# Stepwise mutation of a minibinder against a Pseudoalteromonas sigma 54 modulation protein

The target is the sigma 54 modulation protein / S30EA ribosomal protein of Pseudoalteromonas.

Target sequence: MKLNLRMTGKALGSVAKAKISKMISTQLAKYVTNIRKVKVHIDDVPSKLHGTLTQCSIEVLLPGLPSISVKAKGKNLAQAISRAVSNSETVLTQKLY

Starting binder sequence: SSEEEAIRELIEFLIERIREEGGEEAAREAARLAERNPDPEEAFDKIYPMWIAAMTARRLRRQ

In silico complex, binder last:
Amino acid sequence: MKLNLRMTGKALGSVAKAKISKMISTQLAKYVTNIRKVKVHIDDVPSKLHGTLTQCSIEVLLPGLPSISVKAKGKNLAQAISRAVSNSETVLTQKLY
Amino acid sequence: SSEEEAIRELIEFLIERIREEGGEEAAREAARLAERNPDPEEAFDKIYPMWIAAMTARRLRRQ
Repeated sequence: MKLNLRMTGKALGSVAKAKISKMISTQLAKYVTNIRKVKVHIDDVPSKLHGTLTQCSIEVLLPGLPSISVKAKGKNLAQAISRAVSNSETVLTQKLY
Repeated sequence: SSEEEAIRELIEFLIERIREEGGEEAAREAARLAERNPDPEEAFDKIYPMWIAAMTARRLRRQ
């Protein structure tokens, strides 16, 4: 599995990016072992009720199947990632079983 | 710093994952490790294997 992480709106160093990538890869691998590539995009998005929310978008490329794409928002980085991974797991389960 | 804050958020996420997979006692042990290791990078590196162990143990129970 190859994971590409892109950050916009946040200036995180290589250490944080590596740990984010590791956590996402670990979560997704327990459901699907043949993932070709994962594209993750993390961005800050405006909220009318609050200042800034974090959005996490995940695209999962599967060999021989249509790719999966999900988005989620959270109050912070961890919440956005958790919600996006959960959405990915739900879609993967529905498509593969 | 922004990077350290991000890693601390990830540690909180890890502790929640450990609680879900391995229970409250495992989560409390992970939290104590976080408190003993004020450097977030070191704390993450010590807690991450606990999450892996919890997932492995739960998978074996599901068989």

All structures and binding outcomes described here are computed predictions, and none comes from an experiment.

Step 1. The double mutation S2D/F44R is predicted to destabilize the complex severely relative to the starting design, which is the first parent. Binder S2, in helix 1, only grazes target A11 and L12, whereas F44, in helix 3, lies against target K19 and M23. The variant has no reliably modelled binding mode. A plausible cause is that arginine replaces a hydrophobic ring with a positive charge beside a lysine, although the two mutations are not tested separately. Neither is kept.

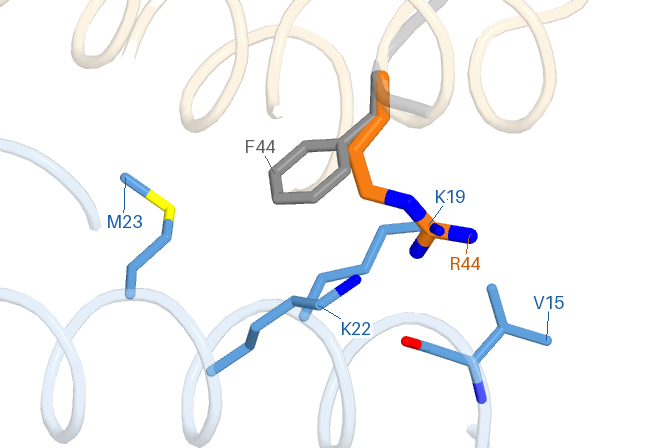
F44R near target K19 and M23, with the variant overlaid on the parent's pose, the old side chain in gray, the new one in orange and target residues in blue. Each close-up shows one of several predicted models, with close polar atoms joined by dashes; the text goes by what most predictions agree on, which may be fewer bonds.

Step 2. E9H/F44A also underperforms the parent by a wide margin in silico. In helix 1 of the parent, E9 rests against target N76 and hydrogen bonds to the backbone of L77. Histidine may not reproduce that bond, and alanine at binder position 44 removes the ring that covers target K19 and M23. Either loss could explain why the variant cannot be placed with confidence, and the parent is retained.

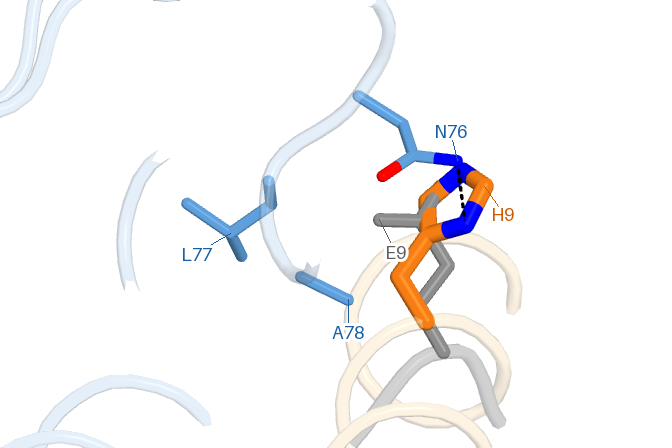
The binder's E9H mutation beside target N76, L77 and A78.

Step 3. On its own, L10W is predicted to destabilize the complex strongly. Binder L10 projects from helix 1 toward target K19, I20 and M23, a surface that offers mostly aliphatic contacts. No dependable pose emerges with tryptophan, which suggests that the site lacks room for an indole ring, hydrophobic though it is. Leucine stays.

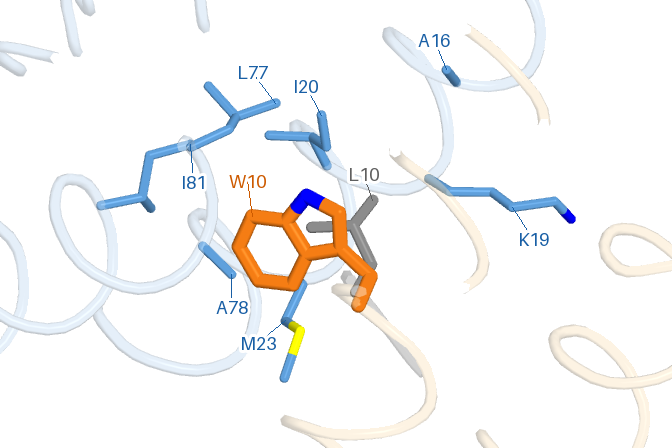
L10W among target residues including K19, I20, M23 and L77.

Step 4. Y48Q, in helix 3, greatly underperforms the parent in silico. The binder's tyrosine lies along target K22 and forms a hydrogen bond with T26. Glutamine can also form hydrogen bonds, but it has no broad, flat face to set against the methylene groups of a lysine. Loss of that surface probably contributes to the lack of a well-defined complex, and the mutation is dropped.

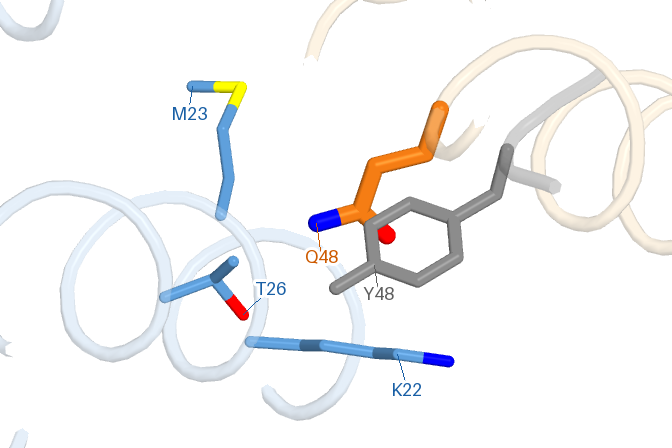
Y48Q facing target K22, M23 and T26.

Step 5. E41L leaves the predicted stability of the complex about unchanged. Binder E41, in helix 3, contacts target V15 and K19, while leucine only brushes them, and binder L10 also loses its contact with K19. Since removing the carboxylate has little effect, a negative charge appears dispensable here despite the nearby lysine. The starting design remains the parent.

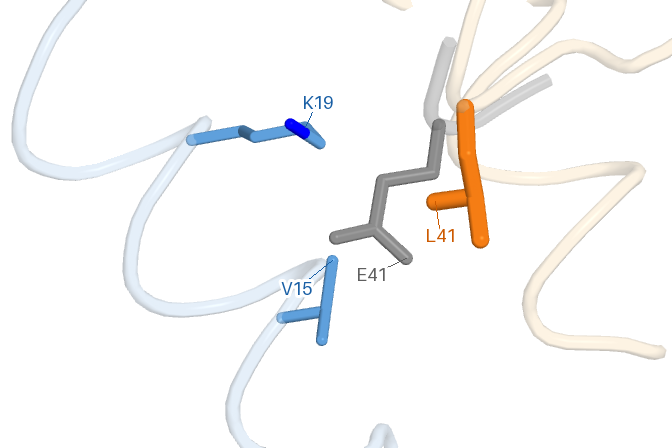
E41L next to target V15 and K19.

Step 6. At the same position, E41H is predicted to stabilize the complex. Histidine stays against target K19 but gives up the contact with V15. In helix 1, binder E3 gains a contact with target L12 while losing its packing against G13 and its hydrogen bond to the A16 backbone, and binder L10 loses its contact with target K19. The imidazole ring may suit the aliphatic part of that lysine, but these contacts do not clearly explain the gain. The E41H variant becomes the parent.

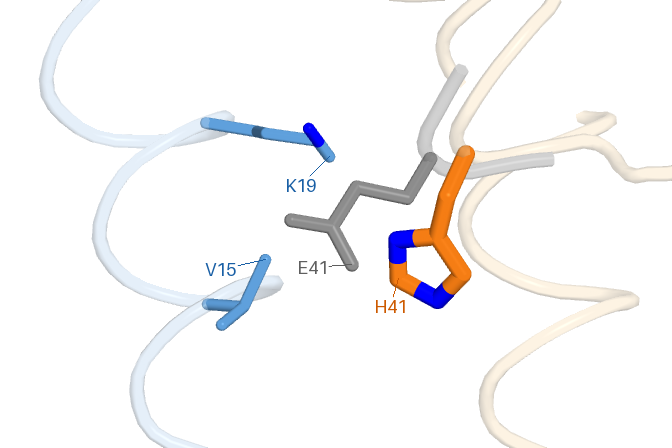
E41H next to target V15 and K19.

Step 7. Against this new parent, L10Q/Y48W underperforms severely in silico. Binder Q10 retains the leucine's contacts with target I20 and M23 and adds A78. W48 spreads over target K22, M23 and T26 but lacks the tyrosine's hydrogen bond. Elsewhere, binder W51 loses contact with target M23, and binder R58 no longer sits near the like charge of target K30. Placing a polar amide among hydrophobic side chains is a likely cost, although the bulkier ring at position 48 may share the blame. Both mutations are discarded.

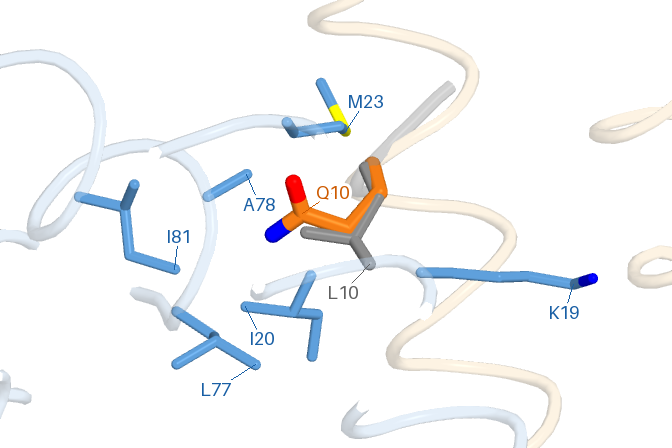
L10Q among target residues including I20, M23 and A78.

Step 8. The pair E9S/M55H is predicted to destabilize the complex. The short serine only skims target N76, L77 and A78, and the glutamate's hydrogen bond to the L77 backbone disappears. In helix 3, binder M55 reaches both T26 and K30 of the target, whereas histidine meets only T26. The salt bridge from binder E21 to K30 is lost as well. These losses seem to outweigh a new contact between binder F13 and target A78 and the separation of binder R58 from target K30. The cost cannot be assigned to one mutation, and the parent stands.

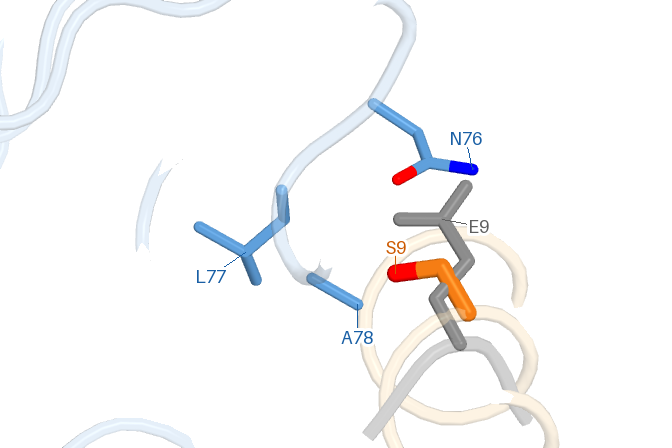
E9S beside target N76, L77 and A78.

Step 9. With H41W/I52H, both in helix 3, the design underperforms its parent heavily in silico. Binder H41 lies against target K19, while I52 makes only glancing contact with T26. The variant yields no trustworthy pose from which to read new contacts. Tryptophan may be too large for position 41, but an effect of the more polar residue at position 52 cannot be excluded. Neither mutation is carried forward.

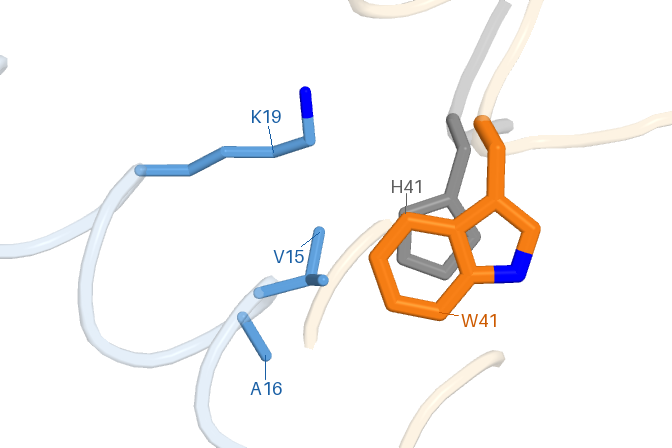
H41W near target V15, A16 and K19.

Step 10. A large destabilization of the complex is predicted for L10W/W51Q. In the parent, L10 contacts target I20 and M23, and W51 in helix 3 covers target M23, T26 and Q27. The mutations thus alter two of the side chains around M23, and the binder's placement becomes uncertain. L10W alone is highly damaging in step 3, so this result says little about W51Q itself. The parent is unchanged.

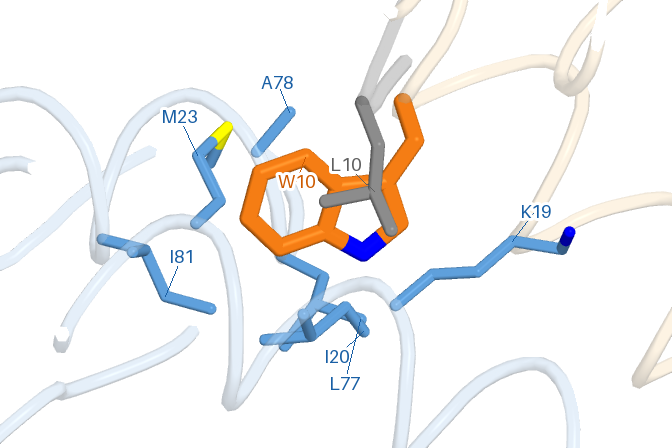
L10W surrounded by target residues including I20, M23, A78 and I81.

Step 11. P49A outperforms the parent in silico. Neither proline nor alanine at this binder position makes a persistent contact with the target, and the only contact change is that binder W51 loses target M23, so the interface does not account for the gain. Position 49 lies within helix 3, however, where proline cannot donate a backbone hydrogen bond. Alanine may give a more regular helix to support F44, Y48 and W51. P49A joins E41H in the parent.

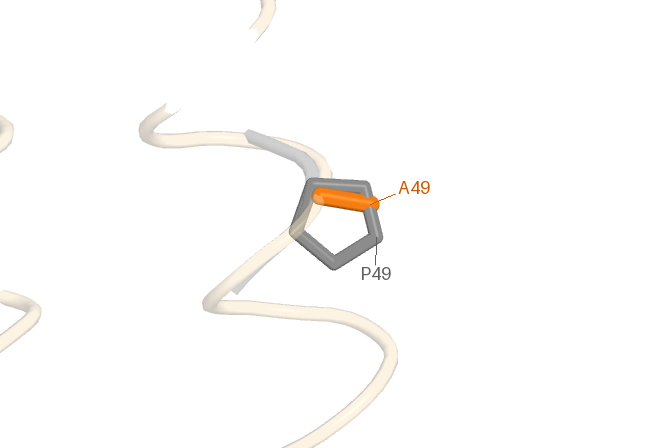
P49A in the binder, with no target residue near enough to be drawn.

Step 12. Y48F performs on a par with the parent in silico. Phenylalanine keeps the contact with target K22 and rests against T26 in place of hydrogen bonding to it. Taken with the result for glutamine in step 4, this suggests that the aromatic ring matters more than the hydroxyl group at binder position 48. Tyrosine is retained.

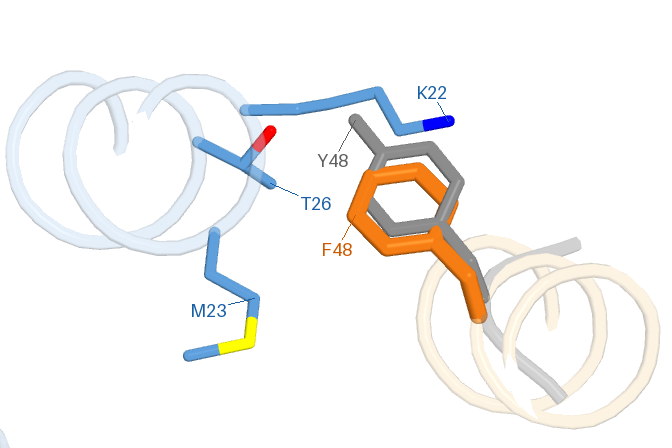
Y48F facing target K22, M23 and T26.

Step 13. Together, F13Y/K46L are predicted to stabilize the complex. Binder F13, in helix 1, contacts target M23, I81 and S82. Tyrosine keeps M23 and S82 but loses I81, while binder W51 regains M23. Position 46, in helix 3, has no lasting target contact as either lysine or leucine. The added hydroxyl may suit the polar surroundings of target S82, or leucine may benefit the binder's own fold, but the two effects cannot be separated. Both mutations pass into the parent.

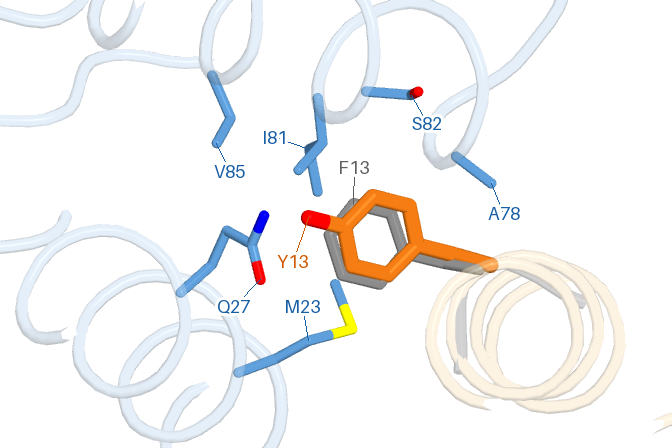
F13Y with target residues including M23, I81 and S82.

Step 14. E3L, near the start of helix 1, underperforms the updated parent in silico. The binder's glutamate sits against target L12 and A16 and hydrogen bonds to the backbone of G13 in a loop. Leucine scarcely reaches L12 and A16 and makes no such bond, and binder I7 exchanges its contact with target A16 for one with K19. This loop appears to favor a polar partner for its backbone over extra hydrophobic surface, and E3 is kept.

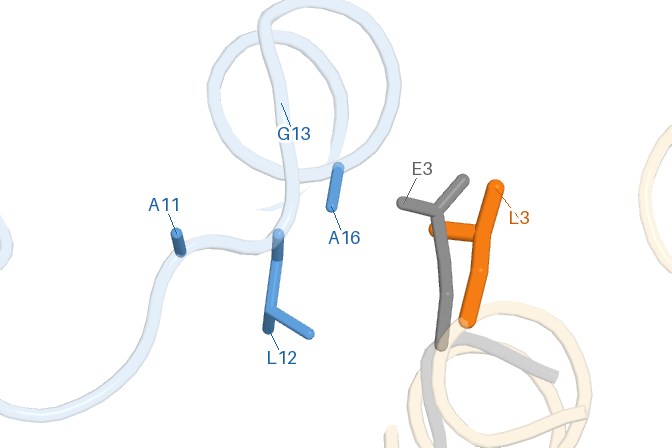
E3L beside target A11, L12, G13 and A16.

Step 15. H41D is predicted to destabilize the complex. In the current parent, H41 contacts target V15, A16 and K19. Aspartate forms a salt bridge with K19 but loses the other two residues. Meanwhile, binder E3 trades target L12 for packing against G13 and a hydrogen bond to the A16 backbone, and binder I7 gains a contact with K19. Because binder D45 already pairs with that lysine, a second carboxylate may add too little to repay the lost packing, consistent with the dispensable charge in step 5. Histidine stays.

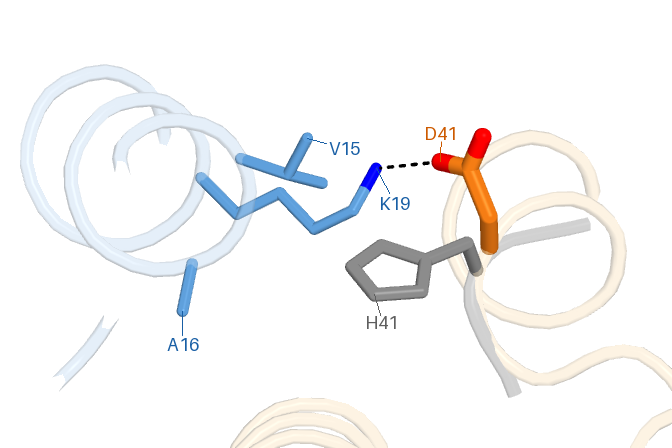
H41D near target V15, A16 and K19.

Step 16. The single mutation F44G drastically underperforms the parent in silico. Glycine removes the entire side chain that lies on target K19 and M23, and no credible binding mode remains. It may also loosen helix 3. With no accompanying mutation, this step supports the inference that losing F44 contributes to the outcomes of steps 1 and 2. The mutation is rejected.

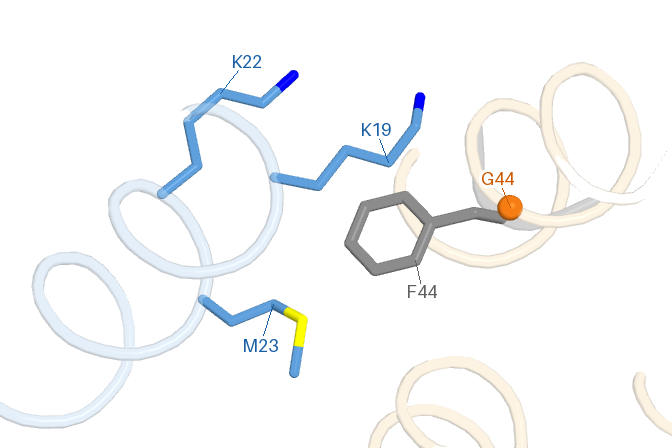
F44G opposite target K19, K22 and M23.

Step 17. I52L is predicted neither to stabilize nor to destabilize the complex appreciably. Both isomers make only marginal contact from helix 3 to target T26, so side-chain branching seems to matter little at this peripheral site. The parent keeps I52.

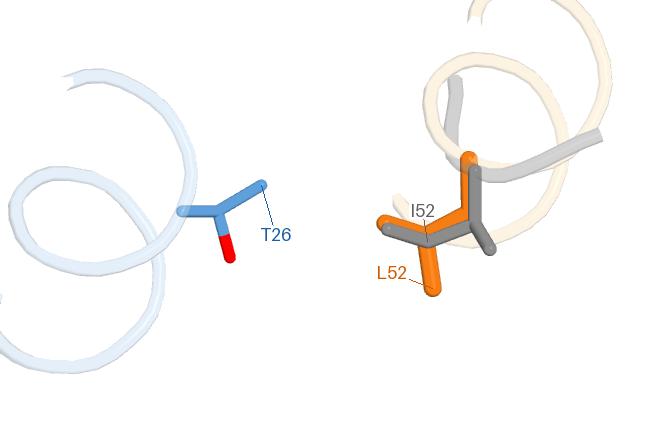
I52L near target T26.

The best design overall is the parent established in step 13. It carries F13Y/H41/K46L/P49A, with H41 arising from E41H, far outperforms the starting design in silico and has a confidently modelled interface.

Final binder sequence: SSEEEAIRELIEYLIERIREEGGEEAAREAARLAERNPDPHEAFDLIYAMWIAAMTARRLRRQ

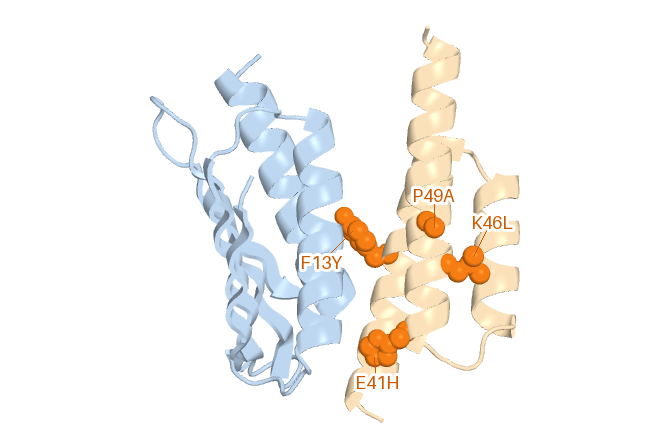
The whole final complex, with the target in pale blue, the binder in pale orange and the side chains that differ from the starting design as orange spheres.

For this target, the predictions favor a binder that surrounds target M23 with hydrophobic and aromatic side chains from two helices, here L10, Y13, L14, F44 and W51. Single mutations support a leucine-sized residue at binder position 10, a phenyl ring at position 44 over target K19 and M23, and either tyrosine or phenylalanine at position 48 against target K22 and T26. Binder I7 and M55 extend this surface toward target A16 and K30, respectively.

Around that core, the favored designs keep E3 and E9 hydrogen bonded to the target's loop backbone at G13 and L77. They also pair binder E21 and D45 with target K30 and K19, although neither salt bridge is tested directly. Histidine is the preferred residue among those tried at position 41, alanine is preferred to proline at position 49, and Y13 and L46 are supported only as a pair. The predictions argue against tryptophan at position 10 and, less certainly, a polar residue there. They also disfavor removing the ring at position 44 or 48, replacing E3 with leucine, and giving up the packing of H41 for another salt bridge to target K19.